Researcher: The target is an SH3 domain-containing protein from Umezawaea, possibly just one domain of it: MRIAKTAIAVGLATGVLLGGAAQAQAQDEVAAKSWFYRVTTWHDATVRSCPATACAVDQEFPLMAAGKTNTASCWLHGETVTDLGYTNDVWVKLERGDNVAKYVSAVYLVGDEYGNIPADSVCAP

The starting design is an 82-residue minibinder: EEITEVLMFEDDDEPFIFGAFKIGDKYYAFARLGKDIFRFSEEDSREMYEEILEKLKEGEYEEYTPEEEAAAIAAVKELAAQ

Backbone model:
Amino acid sequence: MRIAKTAIAVGLATGVLLGGAAQAQAQDEVAAKSWFYRVTTWHDATVRSCPATACAVDQEFPLMAAGKTNTASCWLHGETVTDLGYTNDVWVKLERGDNVAKYVSAVYLVGDEYGNIPADSVCAP
Amino acid sequence: EEITEVLMFEDDDEPFIFGAFKIGDKYYAFARLGKDIFRFSEEDSREMYEEILEKLKEGEYEEYTPEEEAAAIAAVKELAAQ
């Protein structure tokens, strides 16, 4: 079990944020990669290299098992999947830190039709 | 209002170190991979904060290194400035 530690709080009283130029550079890097979301499966979902069931299964992370939560960045329309009585054409891009594209059908995700990713968080073409 | 705590969690299933904190009633969470910091929505941040709090009640703890703590503090400063 990996521990979550209560870190010593640094007082962020007003006026502590100094070094605007360096701060701006760090903020630009963070902002450029900022928005992630948590998605959770209710059923096993195969992880694909593109948003279709004909796409190759991911070698690093081939399966998002039922009940798992993972990090995602965006959604898009892809192949319509009909399975277990549900139909959905939305696919969700998983982020695993290796810069290899990974997608799962939102048909297997808990929540709304977008797996609770905001509707305006569409993957860039 | 001052940040009082930063909570950190490492999940064996993902390559990120996750952190979460509060300023007043506003929740923040981030995922860190090396020097890269990624932020979560406020809704996801609240859920992550509460999840980490529950894990703190359940188990044994190992402290993070001074370097890991410094990285978390830097992430807090960046996100709080936004």

Where do they meet?

Modeller: The binder's first strand pairs with the target's N-terminal strand at A4, with binder E10, E62 and E68 forming salt bridges to target R2. Its fourth strand pairs with target S34 and F36, and binder F16, A31, F38 and F40 gather around that F36. All structures and binding effects here are computed and would need confirming by experiment.

Researcher: Each step starts from the best design so far, the parent. Would Y61->E be a gain or a loss for binding?

Modeller: Neither, by prediction. Binder Y61 rests on target I3, whereas the glutamate only grazes T6. The binder repositions, losing its backbone bond to target A4 and salt bridges to R2 but gaining contacts at A32 and K33, which may compensate. The parent stays.

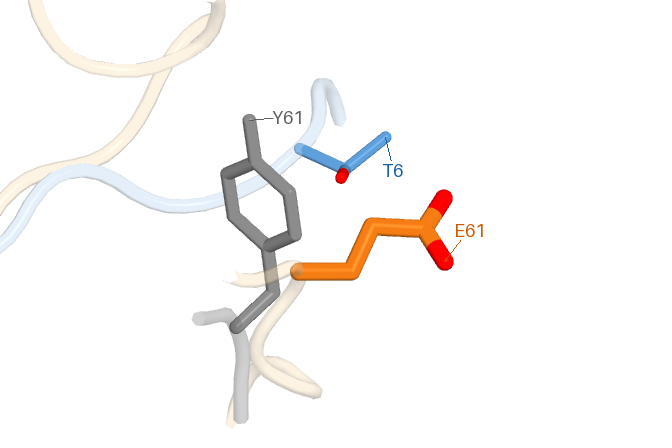
Y61->E near target T6, with the old binder laid onto the new pose; in close-ups the old side chain is gray, the new one orange and target residues blue. Each close-up shows one of several predicted models, with close polar atoms joined by dashes; the discussion ignores those that don't recur across predictions.

Researcher: Could D44->Y cost the binder some of its grip?

Modeller: Yes, the predicted grip loosens greatly. D44, in the binder's first helix, hydrogen-bonds to the backbone of target R38. The variant cannot be placed reliably, perhaps because a bulky ring does not fit where a short polar group does.

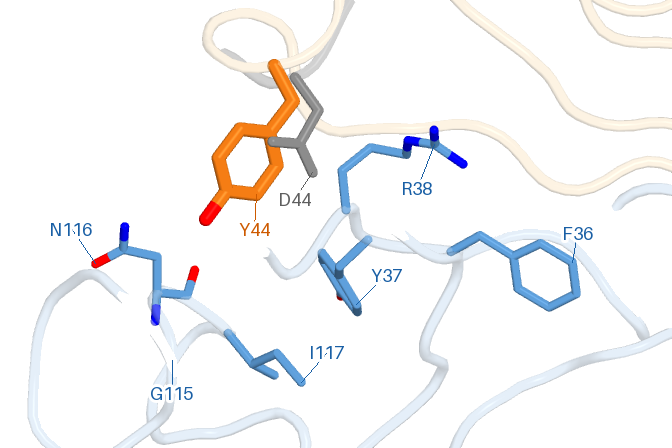
D44->Y laid onto the parent's pose, near target F36, Y37 and R38.

Researcher: Does R39->A + F40->Y + L79->I gain or lose affinity?

Modeller: It loses a great deal of predicted affinity, and its placement is uncertain. In the parent, binder R39 pairs with the target's backbone and lies against W35, F40 nestles among target F36, Y37, R38 and T71, and L79 has no lasting contact. The strand swaps are natural suspects, but none is tested alone.

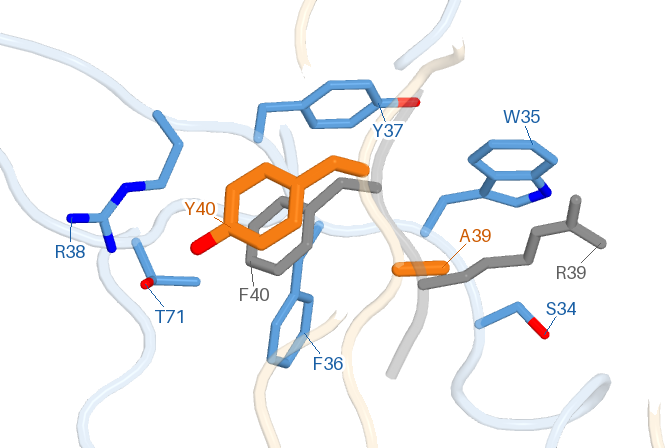
F40->Y and R39->A laid onto the parent's pose, near target S34 to R38 and T71.

Researcher: What's the likely effect of F18->I?

Modeller: Likely a loss in binding, with no dependable pose. F18, on the binder's second strand, only brushes target R38 and T71, so its ring may matter more for supporting neighbouring side chains.

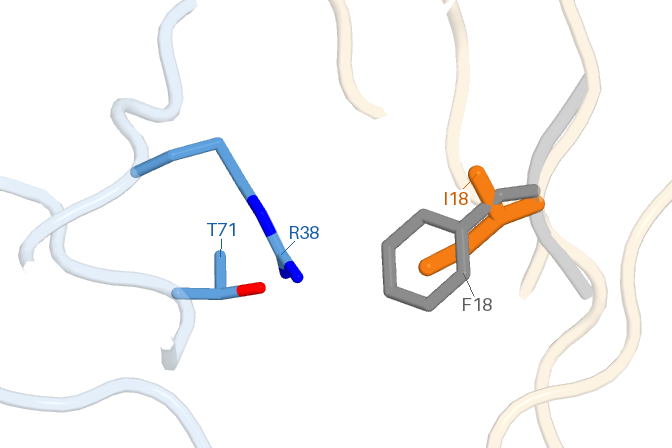
F18->I laid onto the parent's pose, near target R38 and T71.

Researcher: Is the F38->D variant going to bind worse?

Modeller: Yes, it is expected to, and its pose is unclear. Binder F38 lies against target F36, and a small charged group is probably a poor partner for that ring.

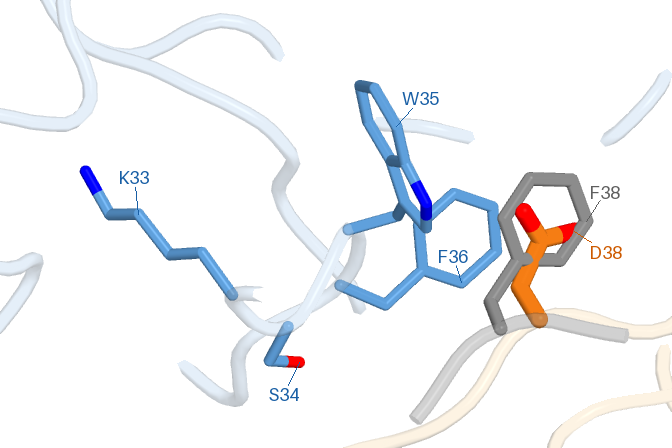
F38->D beside target K33, S34, W35 and F36.

Researcher: Would L79->Q be a gain or a loss?

Modeller: A predicted loss, without a reliable pose. L79, in the binder's second helix, has no persistent contact with the target, so contacts don't explain this. The parent is still the starting design.

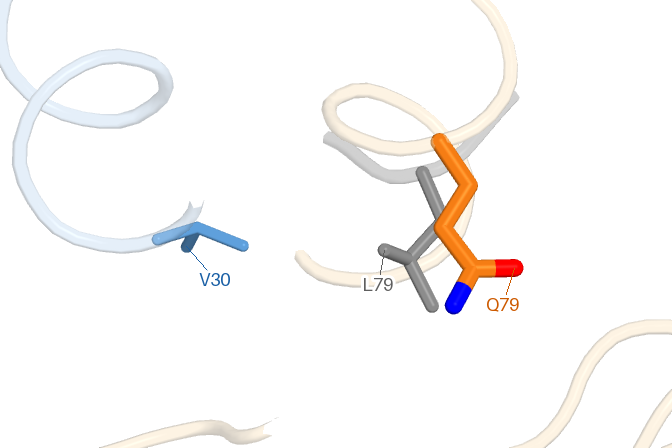
L79->Q laid onto the parent's pose, near target V30.

Researcher: Could F16->Y weaken the grip?

Modeller: No, the modelled grip tightens. This binder loop residue keeps touching target F36 and E95, trades T71 for R96 and G97, and hydrogen-bonds to G97's backbone. Tyrosine seems to suit a spot with both a ring and exposed backbone. Binder E47 also takes over from E14 in bridging to target R38. This becomes the parent.

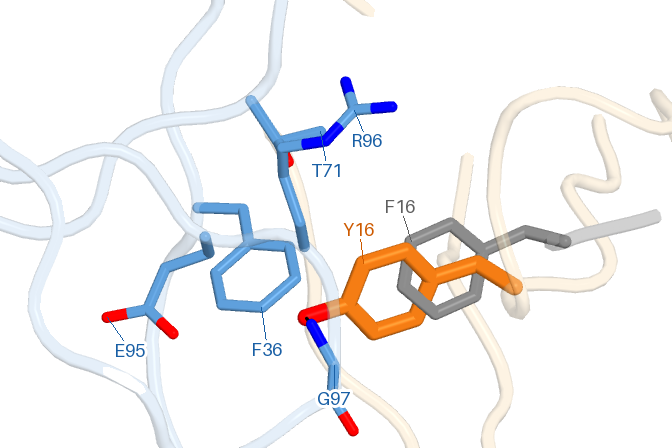
F16->Y among target F36, T71, E95, R96 and G97.

Researcher: Does F38->V gain or lose affinity against that parent?

Modeller: It loses heavily in the prediction, and no clear pose emerges. Binder F38 now covers target K33 and F36. Valine is hydrophobic but short, so together with the aspartate result this suggests the position needs a ring's reach.

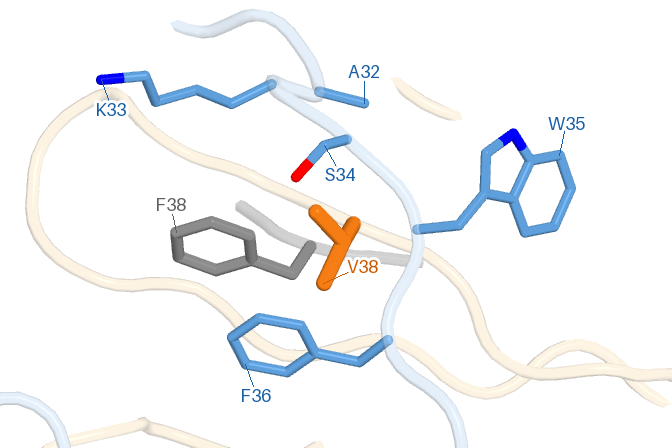
F38->V laid onto the parent's pose, near target A32 to F36.

Researcher: What's the likely effect of E2->D?

Modeller: Likely no real change. Binder E2 makes a backbone hydrogen bond with target V10, while aspartate holds no steady contact. That bond appears dispensable, and the parent stays.

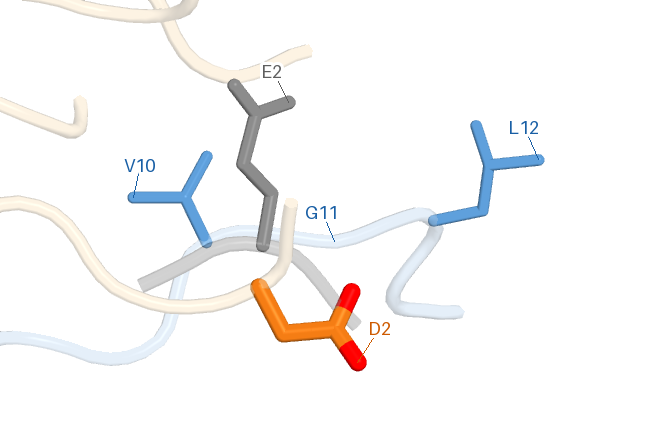
E2->D near target V10, G11 and L12.

Researcher: Is E10->Q going to bind worse?

Modeller: No, it is predicted to bind better. This first-strand residue keeps its backbone pairing with target R2, and a neutral hydrogen bond replaces the salt bridge. The adjoining binder loop rearranges: D12 bonds to target M1's backbone and E14 bridges to R96, while D13 lets go of K68. Shedding a charge from this acidic stretch may help it settle. Q10 is carried forward.

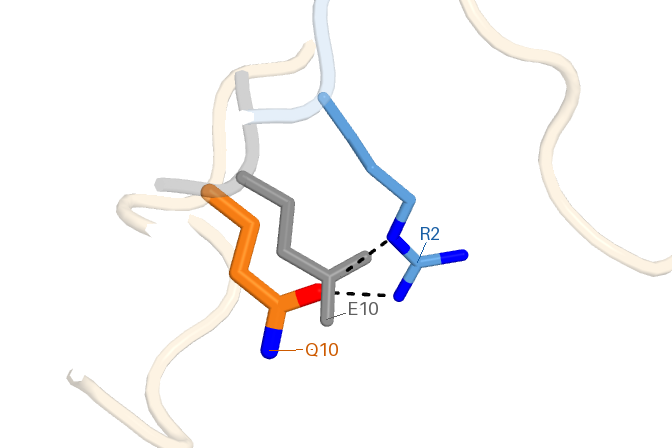
E10->Q beside target R2.

Researcher: Would F18->Y be a gain or a loss?

Modeller: A computed loss. The tyrosine hydrogen-bonds to target T71, which phenylalanine only skims, but binder E47 loses its salt bridge to target R38. With isoleucine also worse, this position seems to prefer a plain ring.

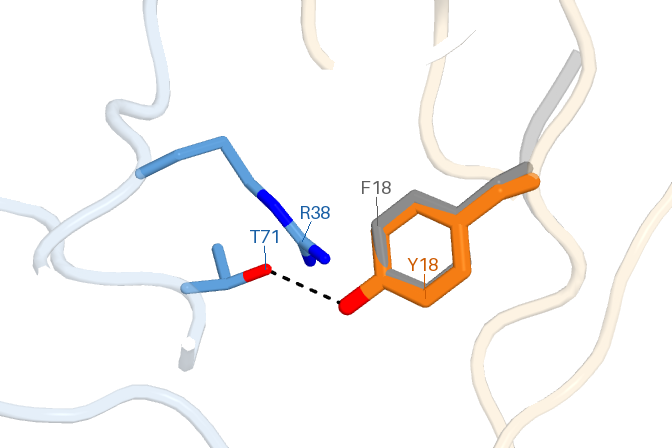
F18->Y near target R38 and T71.

Researcher: Could S41->P + G59->H cost some grip?

Modeller: No, the predicted grip tightens. Just past the binder's fourth strand, S41 hardly reaches target W35, while proline sits against W35 and Y37, as its ring often does with aromatics. In another loop, histidine meets target M1 and I3, where glycine has no steady contact. Either swap could be responsible, and both join the parent.

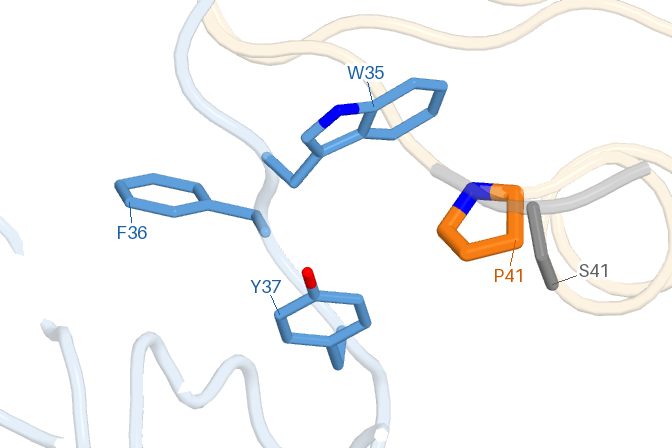
S41->P beside target W35, F36 and Y37.

Researcher: Does E1->N + Y64->W gain or lose affinity?

Modeller: Neither; predicted affinity is about the same. The binder's first residue leaves target L18 and just grazes V10. In a binder loop, W64 touches only target A4, whereas tyrosine spans A4 to T6. Binder L7 and L56 pick up target K5, possibly offsetting this. Neither swap is kept.

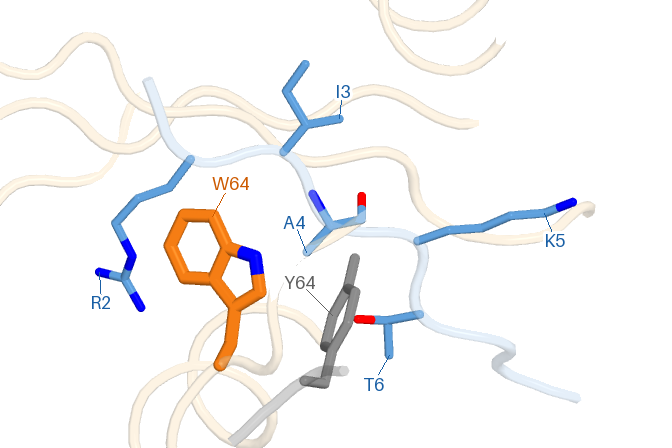
Y64->W along target R2 to T6.

Researcher: What's the likely effect of T4->W + A31->I?

Modeller: Likely a loss. Binder W4 keeps the backbone bond to target I8 and adds contact with V10, while I31, on the third strand, touches target F36 as alanine does. The binder's acidic loop changes partners, losing side-chain contacts with target R96 and gaining K68 and R38. Crowding near F36 is conceivable, but the contacts single out neither swap.

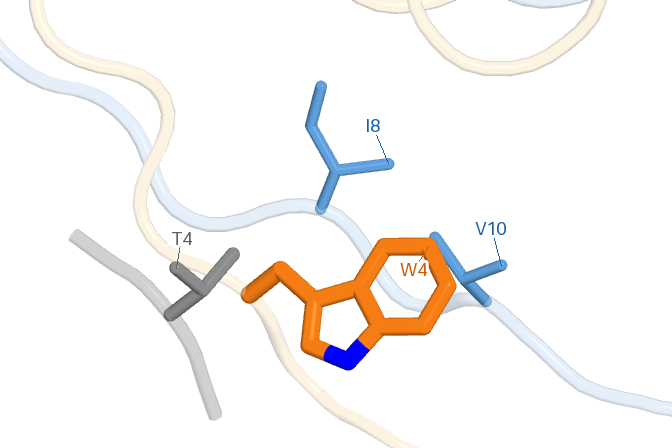
T4->W near target I8 and V10.

Researcher: Is F38->Y + D44->N + Y64->F going to bind worse?

Modeller: No, the prediction is better. Binder Y38 keeps a ring on target F36 and adds S34. N44 preserves aspartate's hydrogen bond to target R38's backbone, and F64 moves from target A4 to T6 onto R2 to A4. The binder's N-terminus also re-pairs, from target V10 to L12 and T14. Each swap largely preserves shape, though none can claim the credit alone. All three enter the parent.

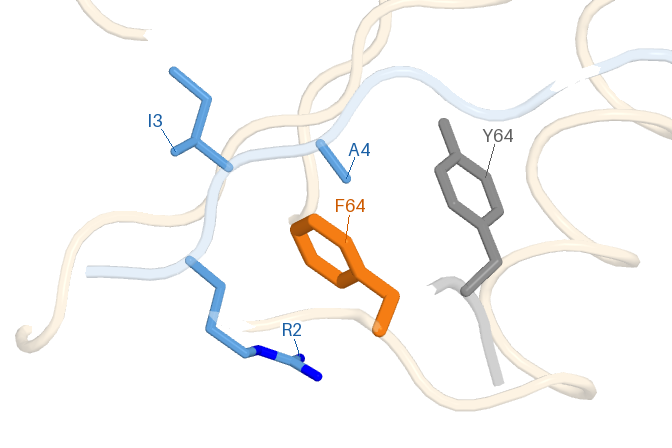
Y64->F beside target R2, I3 and A4, with the old binder laid onto the new pose.

Researcher: Would F18->R + E63->M + V76->W be a gain or a loss?

Modeller: A large predicted loss. Binder R18 puts positive charge close to target R38, while M63 and W76 give up faint contacts with target R2 and with I8 and L12, respectively. The binder moves, and its I3 comes away from target L12. Repulsion plausibly contributes, along with losing phenylalanine at 18, but the swaps aren't separated.

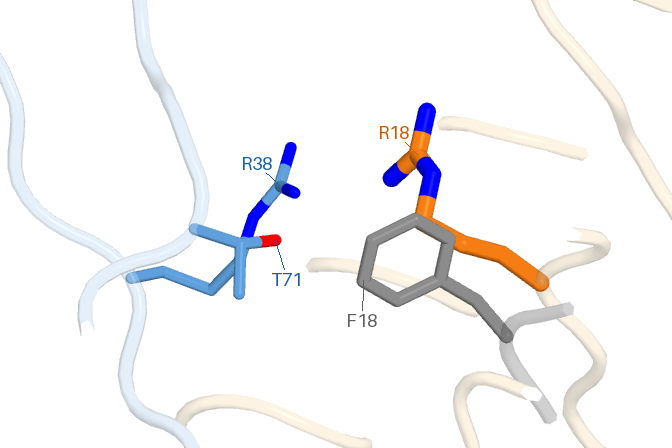
F18->R near target R38 and T71.

Researcher: Could F40->I + F64->L cost some grip?

Modeller: Yes, the modelled grip loosens sharply. Binder F40 fills the space among target F36, Y37, R38 and T71, whereas isoleucine only skims W35 and F36. L64 keeps target A4 but trades R2 and I3 for T6, and the pairing with L12 and T14 goes. Emptying the space at 40 is the likelier cause, though that is an inference.

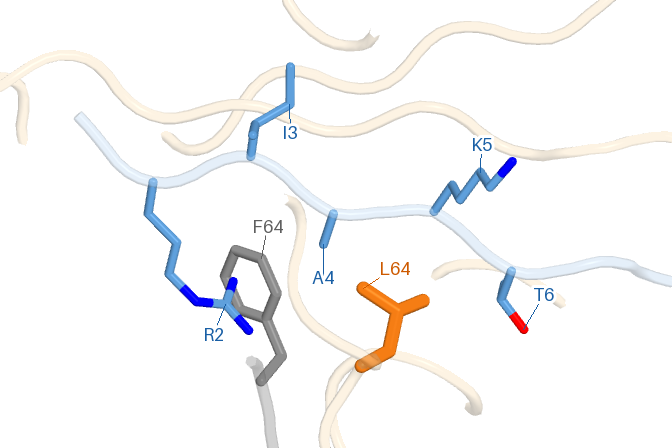
F64->L along target R2 to T6.

Researcher: Does Y16->K + A71->K gain or lose affinity?

Modeller: It loses predicted affinity. Binder K16 touches target T71 and bonds to E95's backbone, but gives up the ring's contacts with F36, R96 and G97. Position 71, in the binder's second helix, has no steady contact either way. New salt bridges form elsewhere, yet apparently do not make up for the ring and the lost pairing with target L12 and T14.

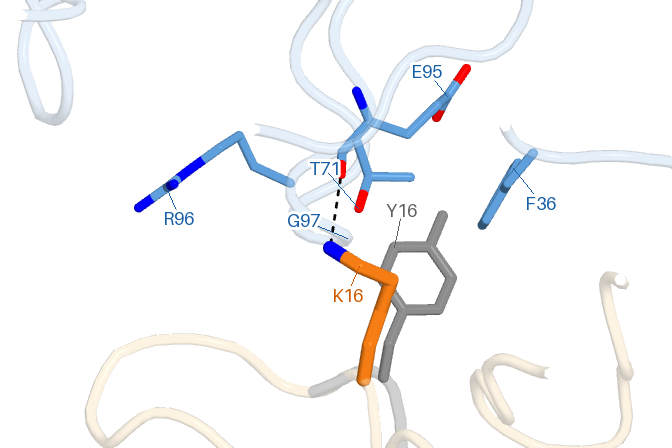
Y16->K among target F36, T71, E95, R96 and G97.

Researcher: Which design comes out best?

Modeller: The one carrying E10->Q + F16->Y + F38->Y + S41->P + D44->N + G59->H + Y64->F. It is predicted to bind far better than the start, with a confidently modelled interface: EEITEVLMFQDDDEPYIFGAFKIGDKYYAFARLGKDIYRFPEENSREMYEEILEKLKEHEYEEFTPEEEAAAIAAVKELAAQ

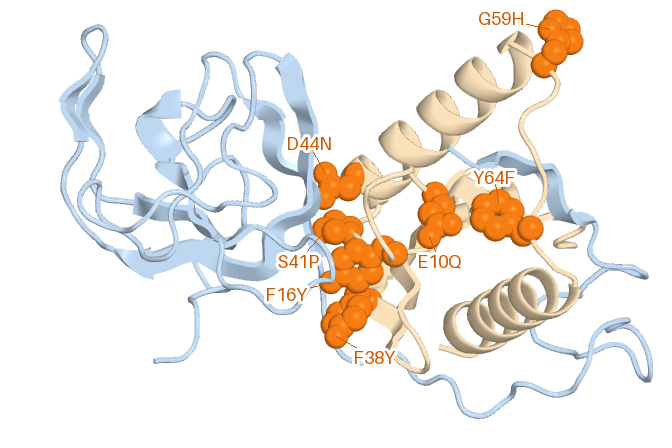
The final complex, with the target pale blue, the binder pale orange and side chains that differ from the start as orange spheres.

Researcher: So what does this target want from a binder?

Modeller: The predictions favor backbone pairing along its N-terminal stretch and at S34 and F36, with aromatic rings around F36. On the binder, that means tyrosine at 16, phenylalanine or tyrosine at 38, and phenylalanine at 18 and probably 40. They also favor neutral glutamine at 10, facing target R2, and a short polar residue at 44 for target R38's backbone. Proline at 41, histidine at 59 and phenylalanine at 64 help only as far as their combined steps show.

They disfavor small or charged replacements for the central rings, bulk at 44, glutamine at 79 and probably positive charge beside target R38. An extra hydrogen bond or salt bridge is no guarantee of better predicted binding.